Q: The target is translation initiation factor IF-1 from the Patescibacteria group.

Target sequence: MSDQKQKEDGTIIDALPDTKFKVKLNDGREILAYLAGKMRINYIKVMIGDKVTLELSPDGTKGRIIFRK

Starting binder: SELEEIERAIRQAEYAIRRFEEFKRNGASKREMIIEILRLDELALKKGDLQVFDLFMEISSILGRRRPDLDEVIRQLRIILEILREARRRLQ

Here is the predicted structure of the unmutated complex.
């Protein structure tokens, strides 16, 4: 099926209030992202400059950060 | 099946609302709140609904605050539940 979640890599370029981030994807897009619950419960934090993997929203304009590289 | 997945997500959303009502009455750690949201988002985001994605993004924002507004979380959870119930109706 075509239900697979889209995953992309990117770099944190801004930290916003309330655990949101701006991420620049490897294709150049800048998207709004939030930290996935699994990272939060494991106390994994991200900072500007960190390389991350995201699950993208269905339209590709937002993301959920699932992994810090 | 898709219907079974939506039914599981509906049950989890109903449970999460009850848990957040309990958190209001009894207090809860931020970790307890995040775990309840994690269980639901793993089920509900499988459907790829953009509105549901946005609602979870908002819930994450609320829970990131020093003093989360749990009434607001419950309101967002109820919207997610309504969306899931509508999706179920469309599969029947």
């Amino acid at each position: 099926m075509s239900d697979q979640k889209q995953k992309e890599d990117g770099t944190i370029i801004d930290a916003l209030p309330d655990t949101k981030f701006k991420v620049k994807l490897n294709d150049g897009r800048e998207i709004l992202a939030y930290l996935a619950g699994k990272m939060r419960i494991n106390y994994i934090k991200v900072m500007i400059g960190d390389k991350v993997t995201l699950e993208l929203s269905p339209d590709g304009t937002k993301g959920r950060i699932i992994f810090r590289k | 099946s898709e219907l079974e997945e939506i039914e599981r997500a509906i049950r989890q959303a109903e449970y999460a609302i009850r848990r957040f009502e309990e958190f209001k009455r009894n207090g809860a750690s931020k970790r307890e709140m995040i775990i309840e949201i994690l269980r639901l988002d793993e089920l509900a985001l499988k459907k790829g609904d953009l509105q549901v994605f946005d609602l979870f993004m908002e819930i994450s924002s609320i829970l990131g605050r020093r003093r989360p507004d749990l009434d607001e979380v419950i309101r967002q959870l109820r919207i997610i539940l309504e969306i899931l119930r509508e999706a179920r109706r469309r599969l029947q």

A: All structures and binding effects discussed here are computed, not measured.

Q: What does L45N do in the binder's loop after helix 2?

A: Predicted binding is essentially unchanged, so the parent sequence keeps leucine. L45 rests against the target's R64, whereas asparagine makes a backbone hydrogen bond with the target's K5, apparently an even trade.

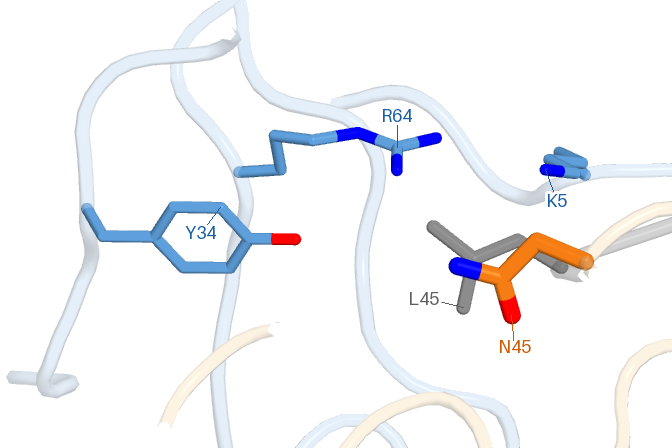
L45N near target K5, Y34 and R64, with the old side chain gray, the new one orange and target residues blue. Throughout, dashed lines are the polar contacts of just the one model drawn; the discussion ignores those that don't recur across predictions.

Q: What about M57I, in helix 3?

A: It is a poorer predicted binder and is dropped. Methionine lies across the target's strand residues L32, A33 and Y34. The variant has no reliable pose, but a shorter, β-branched side chain may cover that surface less well.

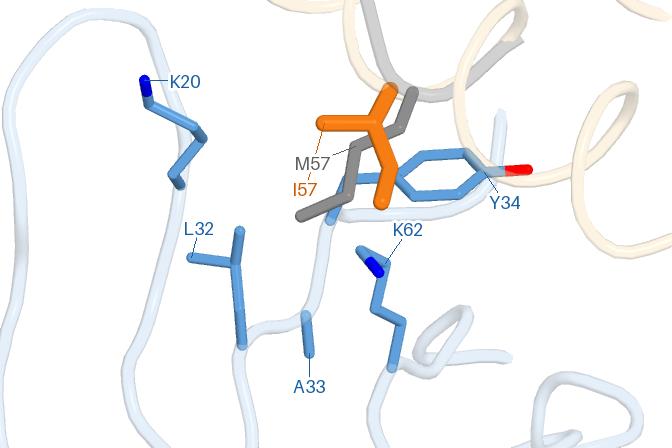
M57I with target K20, L32, A33, Y34 and K62.

Q: And L63A, late in that helix?

A: The modelled interaction gets weaker, so leucine stays. L63 has only a backbone hydrogen bond with the target's R40, which alanine could also make. With the variant's placement uncertain, the contacts leave this unexplained.

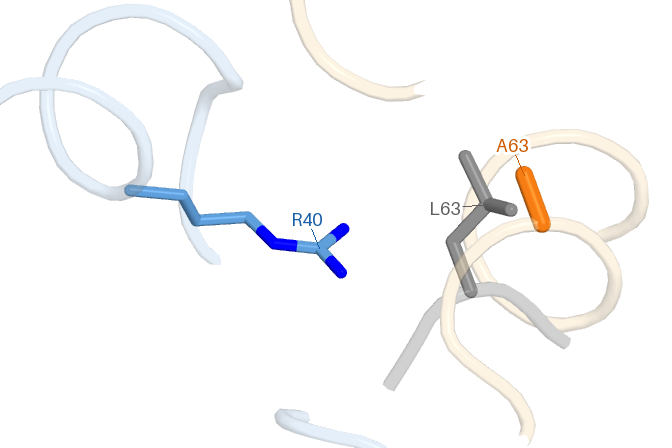
L63A beside target R40.

Q: How does F53M, in helix 3, fare?

A: Predicted binding is far weaker, and the change is discarded. F53 nestles among the target's Y34, S57, K62, G63 and R64. No trustworthy pose emerges with methionine, which probably cannot replace the broad, rigid ring.

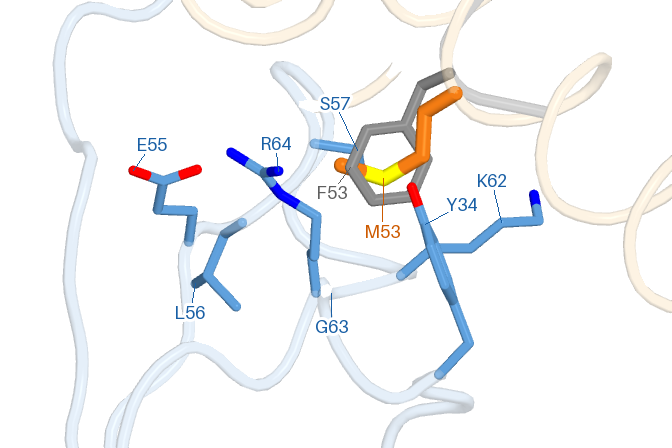
F53M amid target Y34, E55, L56, S57, K62, G63 and R64.

Q: And F53L?

A: This too is a much poorer predicted binder, with no dependable pose, so F53 remains. Two nonaromatic hydrophobic replacements fall well short, suggesting that the site needs phenylalanine's size and flat shape.

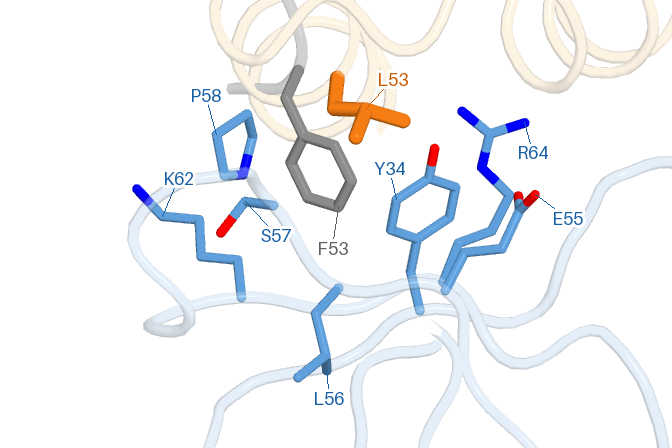
F53L amid target Y34, E55, L56, S57, P58, K62 and R64.

Q: What happens with L63E?

A: Predicted binding is weaker, and leucine is retained. Glutamate could in principle pair with the target's R40, but no clear pose supports that. Since alanine also loses ground, leucine may help hold the binder's shape around that backbone bond.

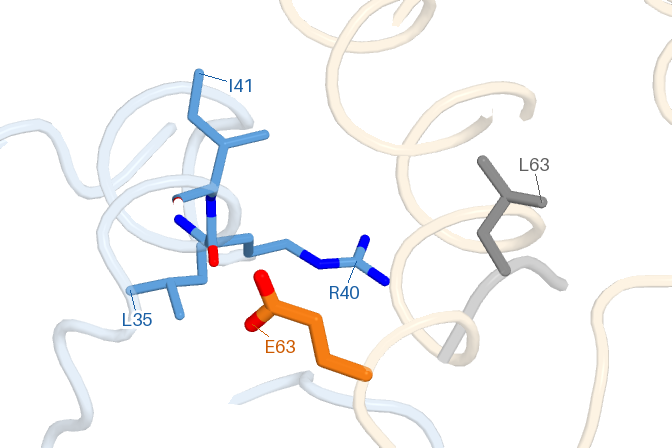
L63E laid onto the parent's pose, near target L35, R40 and I41.

Q: What does S61K do in helix 3?

A: It gives a poorer predicted binder and is set aside. Serine hydrogen-bonds to D18 in a target loop. The lysine variant cannot be placed reliably; its length, or its charge near the target's K20, might be the obstacle.

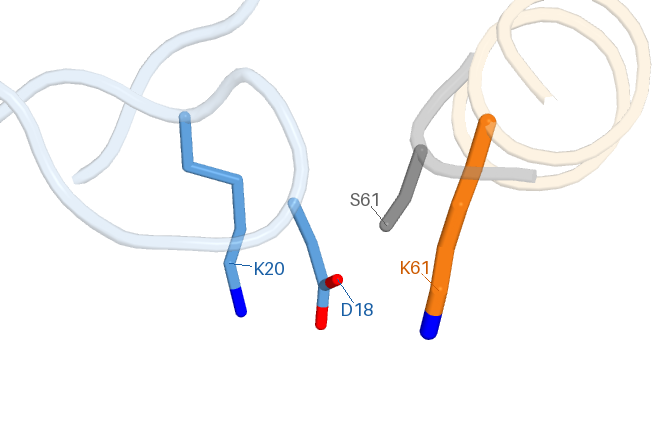
S61K with target D18 and K20.

Q: And R65M, in the loop after helix 3?

A: The modelled interaction gets weaker, so arginine stays. R65 lies against the target's D18 and forms a salt bridge with it. The new pose is uncertain, but neutral methionine cannot supply that charge pairing.

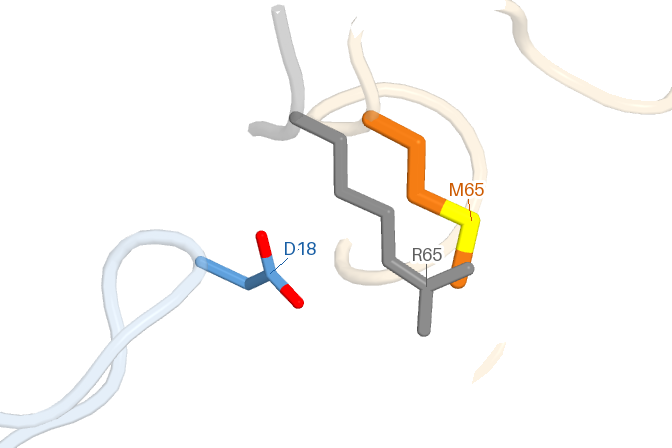
R65M beside target D18.

Q: Back at position 45, what about L45D?

A: This is a better predicted binder and becomes the parent sequence. Where leucine only leaned on the target's R64, aspartate forms a salt bridge with it and also touches K5, though the binder's R65 loses its packing against D18. Similarly sized asparagine made no difference, so the negative charge is probably what helps.

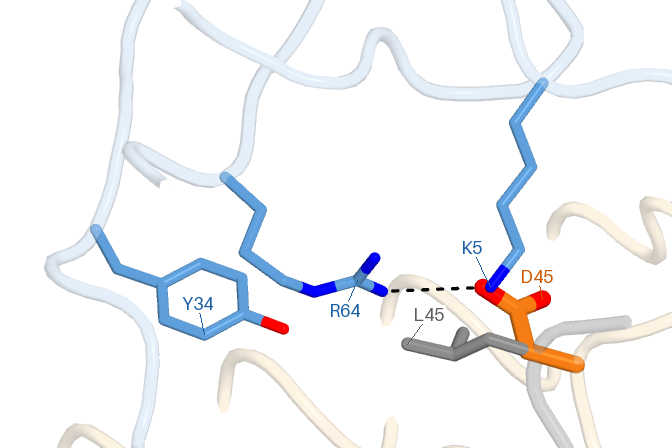
L45D with target K5, Y34 and R64.

Q: How does M57F do on that parent?

A: Predicted binding is weaker, and methionine stays for now. The ring extends contact from the target's L32 and Y34 to K20, A33 and K62, with small shifts around binder L38 and D45. However, binder S60 and L63 both lose backbone hydrogen bonds with the target's R40, which may outweigh the added packing.

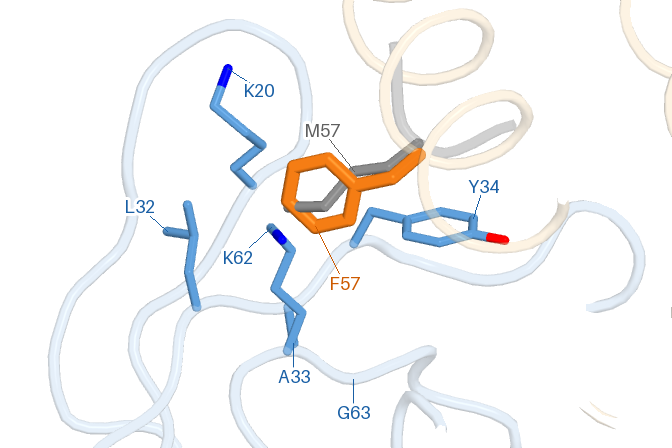
M57F against target K20, L32, A33, Y34, K62 and G63.

Q: What about its neighbour, with F56W?

A: The modelled interaction gets far weaker, so F56 is kept. Phenylalanine only grazes the target's Y34, which hardly explains so large a drop. Without a credible pose, one can only guess that tryptophan crowds the interface or disturbs the binder's helices.

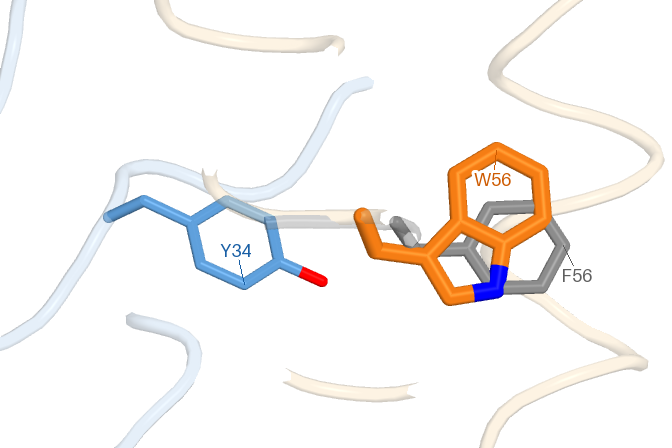
F56W near target Y34.

Q: And S61R?

A: It is a much poorer predicted binder and is not adopted. Serine's hydrogen bond to the target's D18 gives way to an unresolved pose. As with lysine, a long, positive side chain seems to fit badly here, despite the nearby acid.

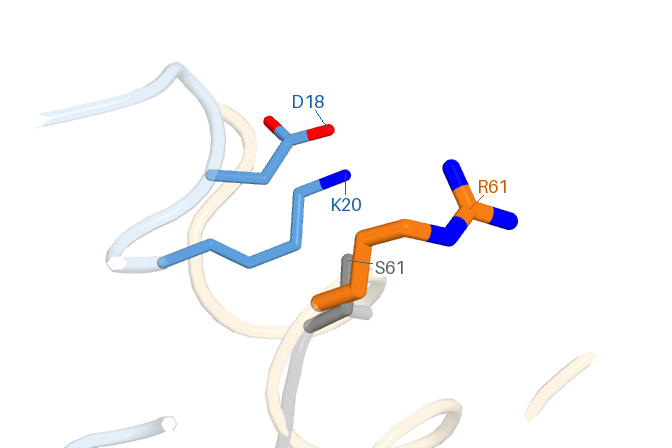
S61R with target D18 and K20.

Q: What does L38E do in helix 2?

A: Predicted binding is stronger, and the change joins L45D in the parent sequence. Leucine touches K38 in the target's helix, while glutamate touches both K38 and G37. No new salt bridge appears, but an acid plausibly suits this positively charged patch.

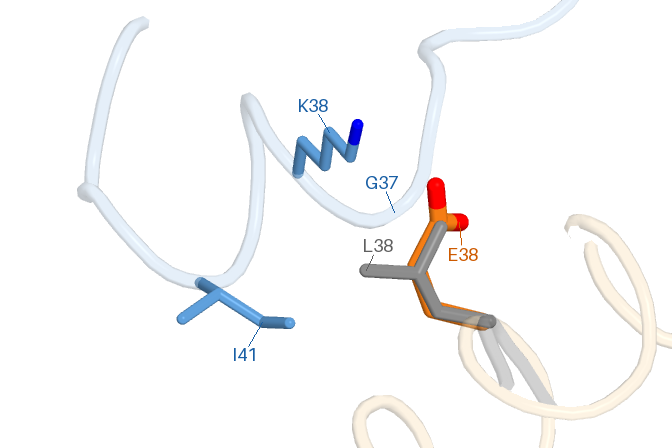
L38E facing target G37, K38 and I41.

Q: What happens with M57F on this parent?

A: This time the modelled interaction gets stronger, and the change is carried forward. Phenylalanine keeps methionine's contacts with the target's L32, A33, Y34 and K62, adding packing and a backbone hydrogen bond with K20. Binder E38 gains a salt bridge to R64, and binder D41 gains packing on R64 and a hydrogen bond to Y34, although S61 loses its bond to D18. The two parents differ only by L38E, so the ring's benefit appears to depend on that glutamate.

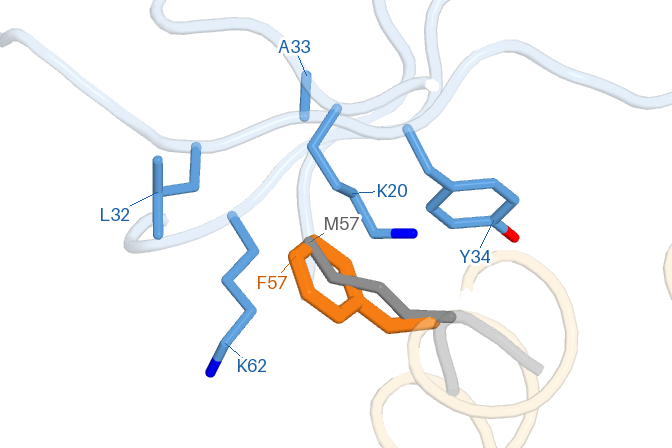
M57F against target K20, L32, A33, Y34 and K62.

Q: And S60A, in helix 3?

A: The result is a poorer predicted binder, so serine remains. Alanine still meets the target's Y34 but lacks the hydroxyl that bonds to K20. Binder F57 also loses its bond with K20, and D41 its packing on R64, suggesting that serine steadies the wider interface.

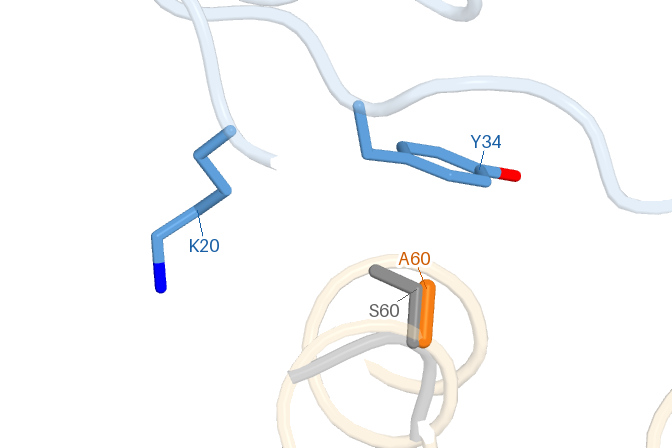
S60A with target K20 and Y34.

Q: How does D54M fare in the same helix?

A: Predicted binding is weaker, and aspartate is retained. Its salt bridge with the target's K62 becomes simple packing, probably a poor substitute. Binder E38 also loses its bonds to the target's G37 and R64, and D41 its bond to Y34.

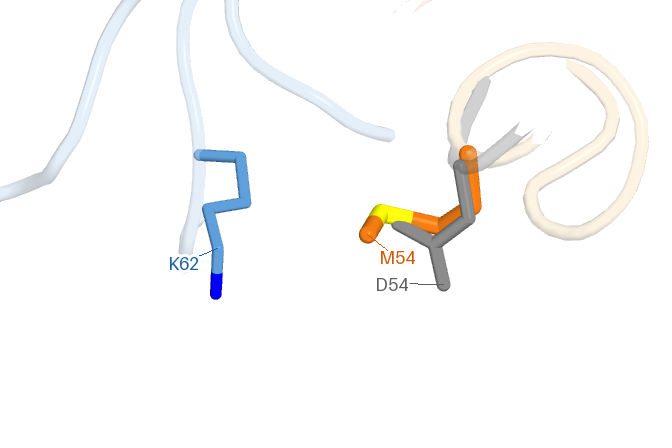
D54M beside target K62.

Q: What about D49N, in the loop before helix 3?

A: It makes a better predicted binder and is kept. Both side chains merely brush the target's P58, so the contacts do not explain the gain. Removing a negative charge near the target's D59 is one possible reason.

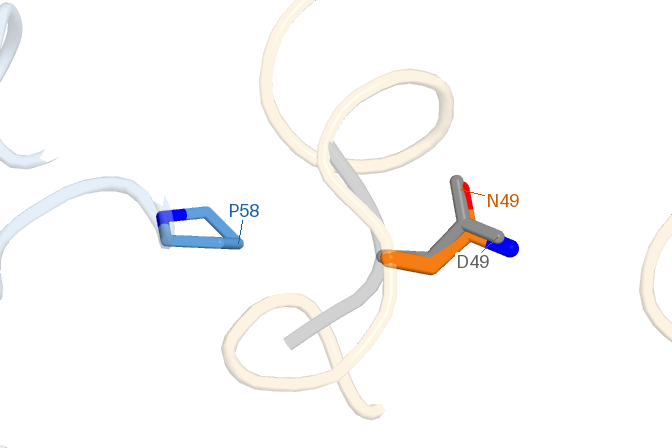
D49N near target P58.

Q: Which design is best overall?

A: The one carrying L38E+L45D+D49N+M57F. It is a far better predicted binder than the start, and its interface is modelled with confidence.

Final binder: SELEEIERAIRQAEYAIRRFEEFKRNGASKREMIIEIERLDELADKKGNLQVFDLFFEISSILGRRRPDLDEVIRQLRIILEILREARRRLQ

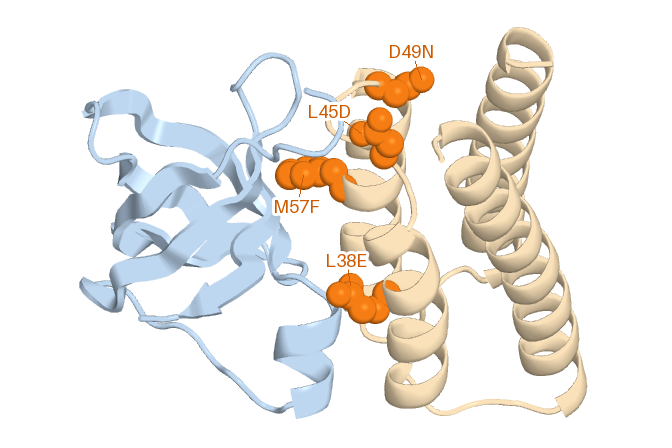
The final complex, with the target pale blue, the binder pale orange and side chains that differ from the start as orange spheres.

Q: What does this target want from a binder?

A: The predictions favor an aromatic centre with well-placed charges around it. On the binder, F53 sits among the target's Y34 and residues 57, 58 and 62 to 64, while F57 covers L32 to Y34, helping only once E38 is present. Acids at binder positions 38, 41, 42 and 45 suit the region around the target's K38 and R64. Binder D54 pairs with K62, and R65 with D18. Small serines at 60 and 61 bond to the target's K20, and neutral asparagine is preferred to aspartate at 49. Binder R31, I34 and I35 hold the target's helix around I41, though no change tests them.

The predictions argue against methionine or leucine at 53, tryptophan at 56, isoleucine at 57, alanine at 60, long positive side chains at 61, alanine or glutamate in place of L63, and trading the charge at 54 or 65 for methionine.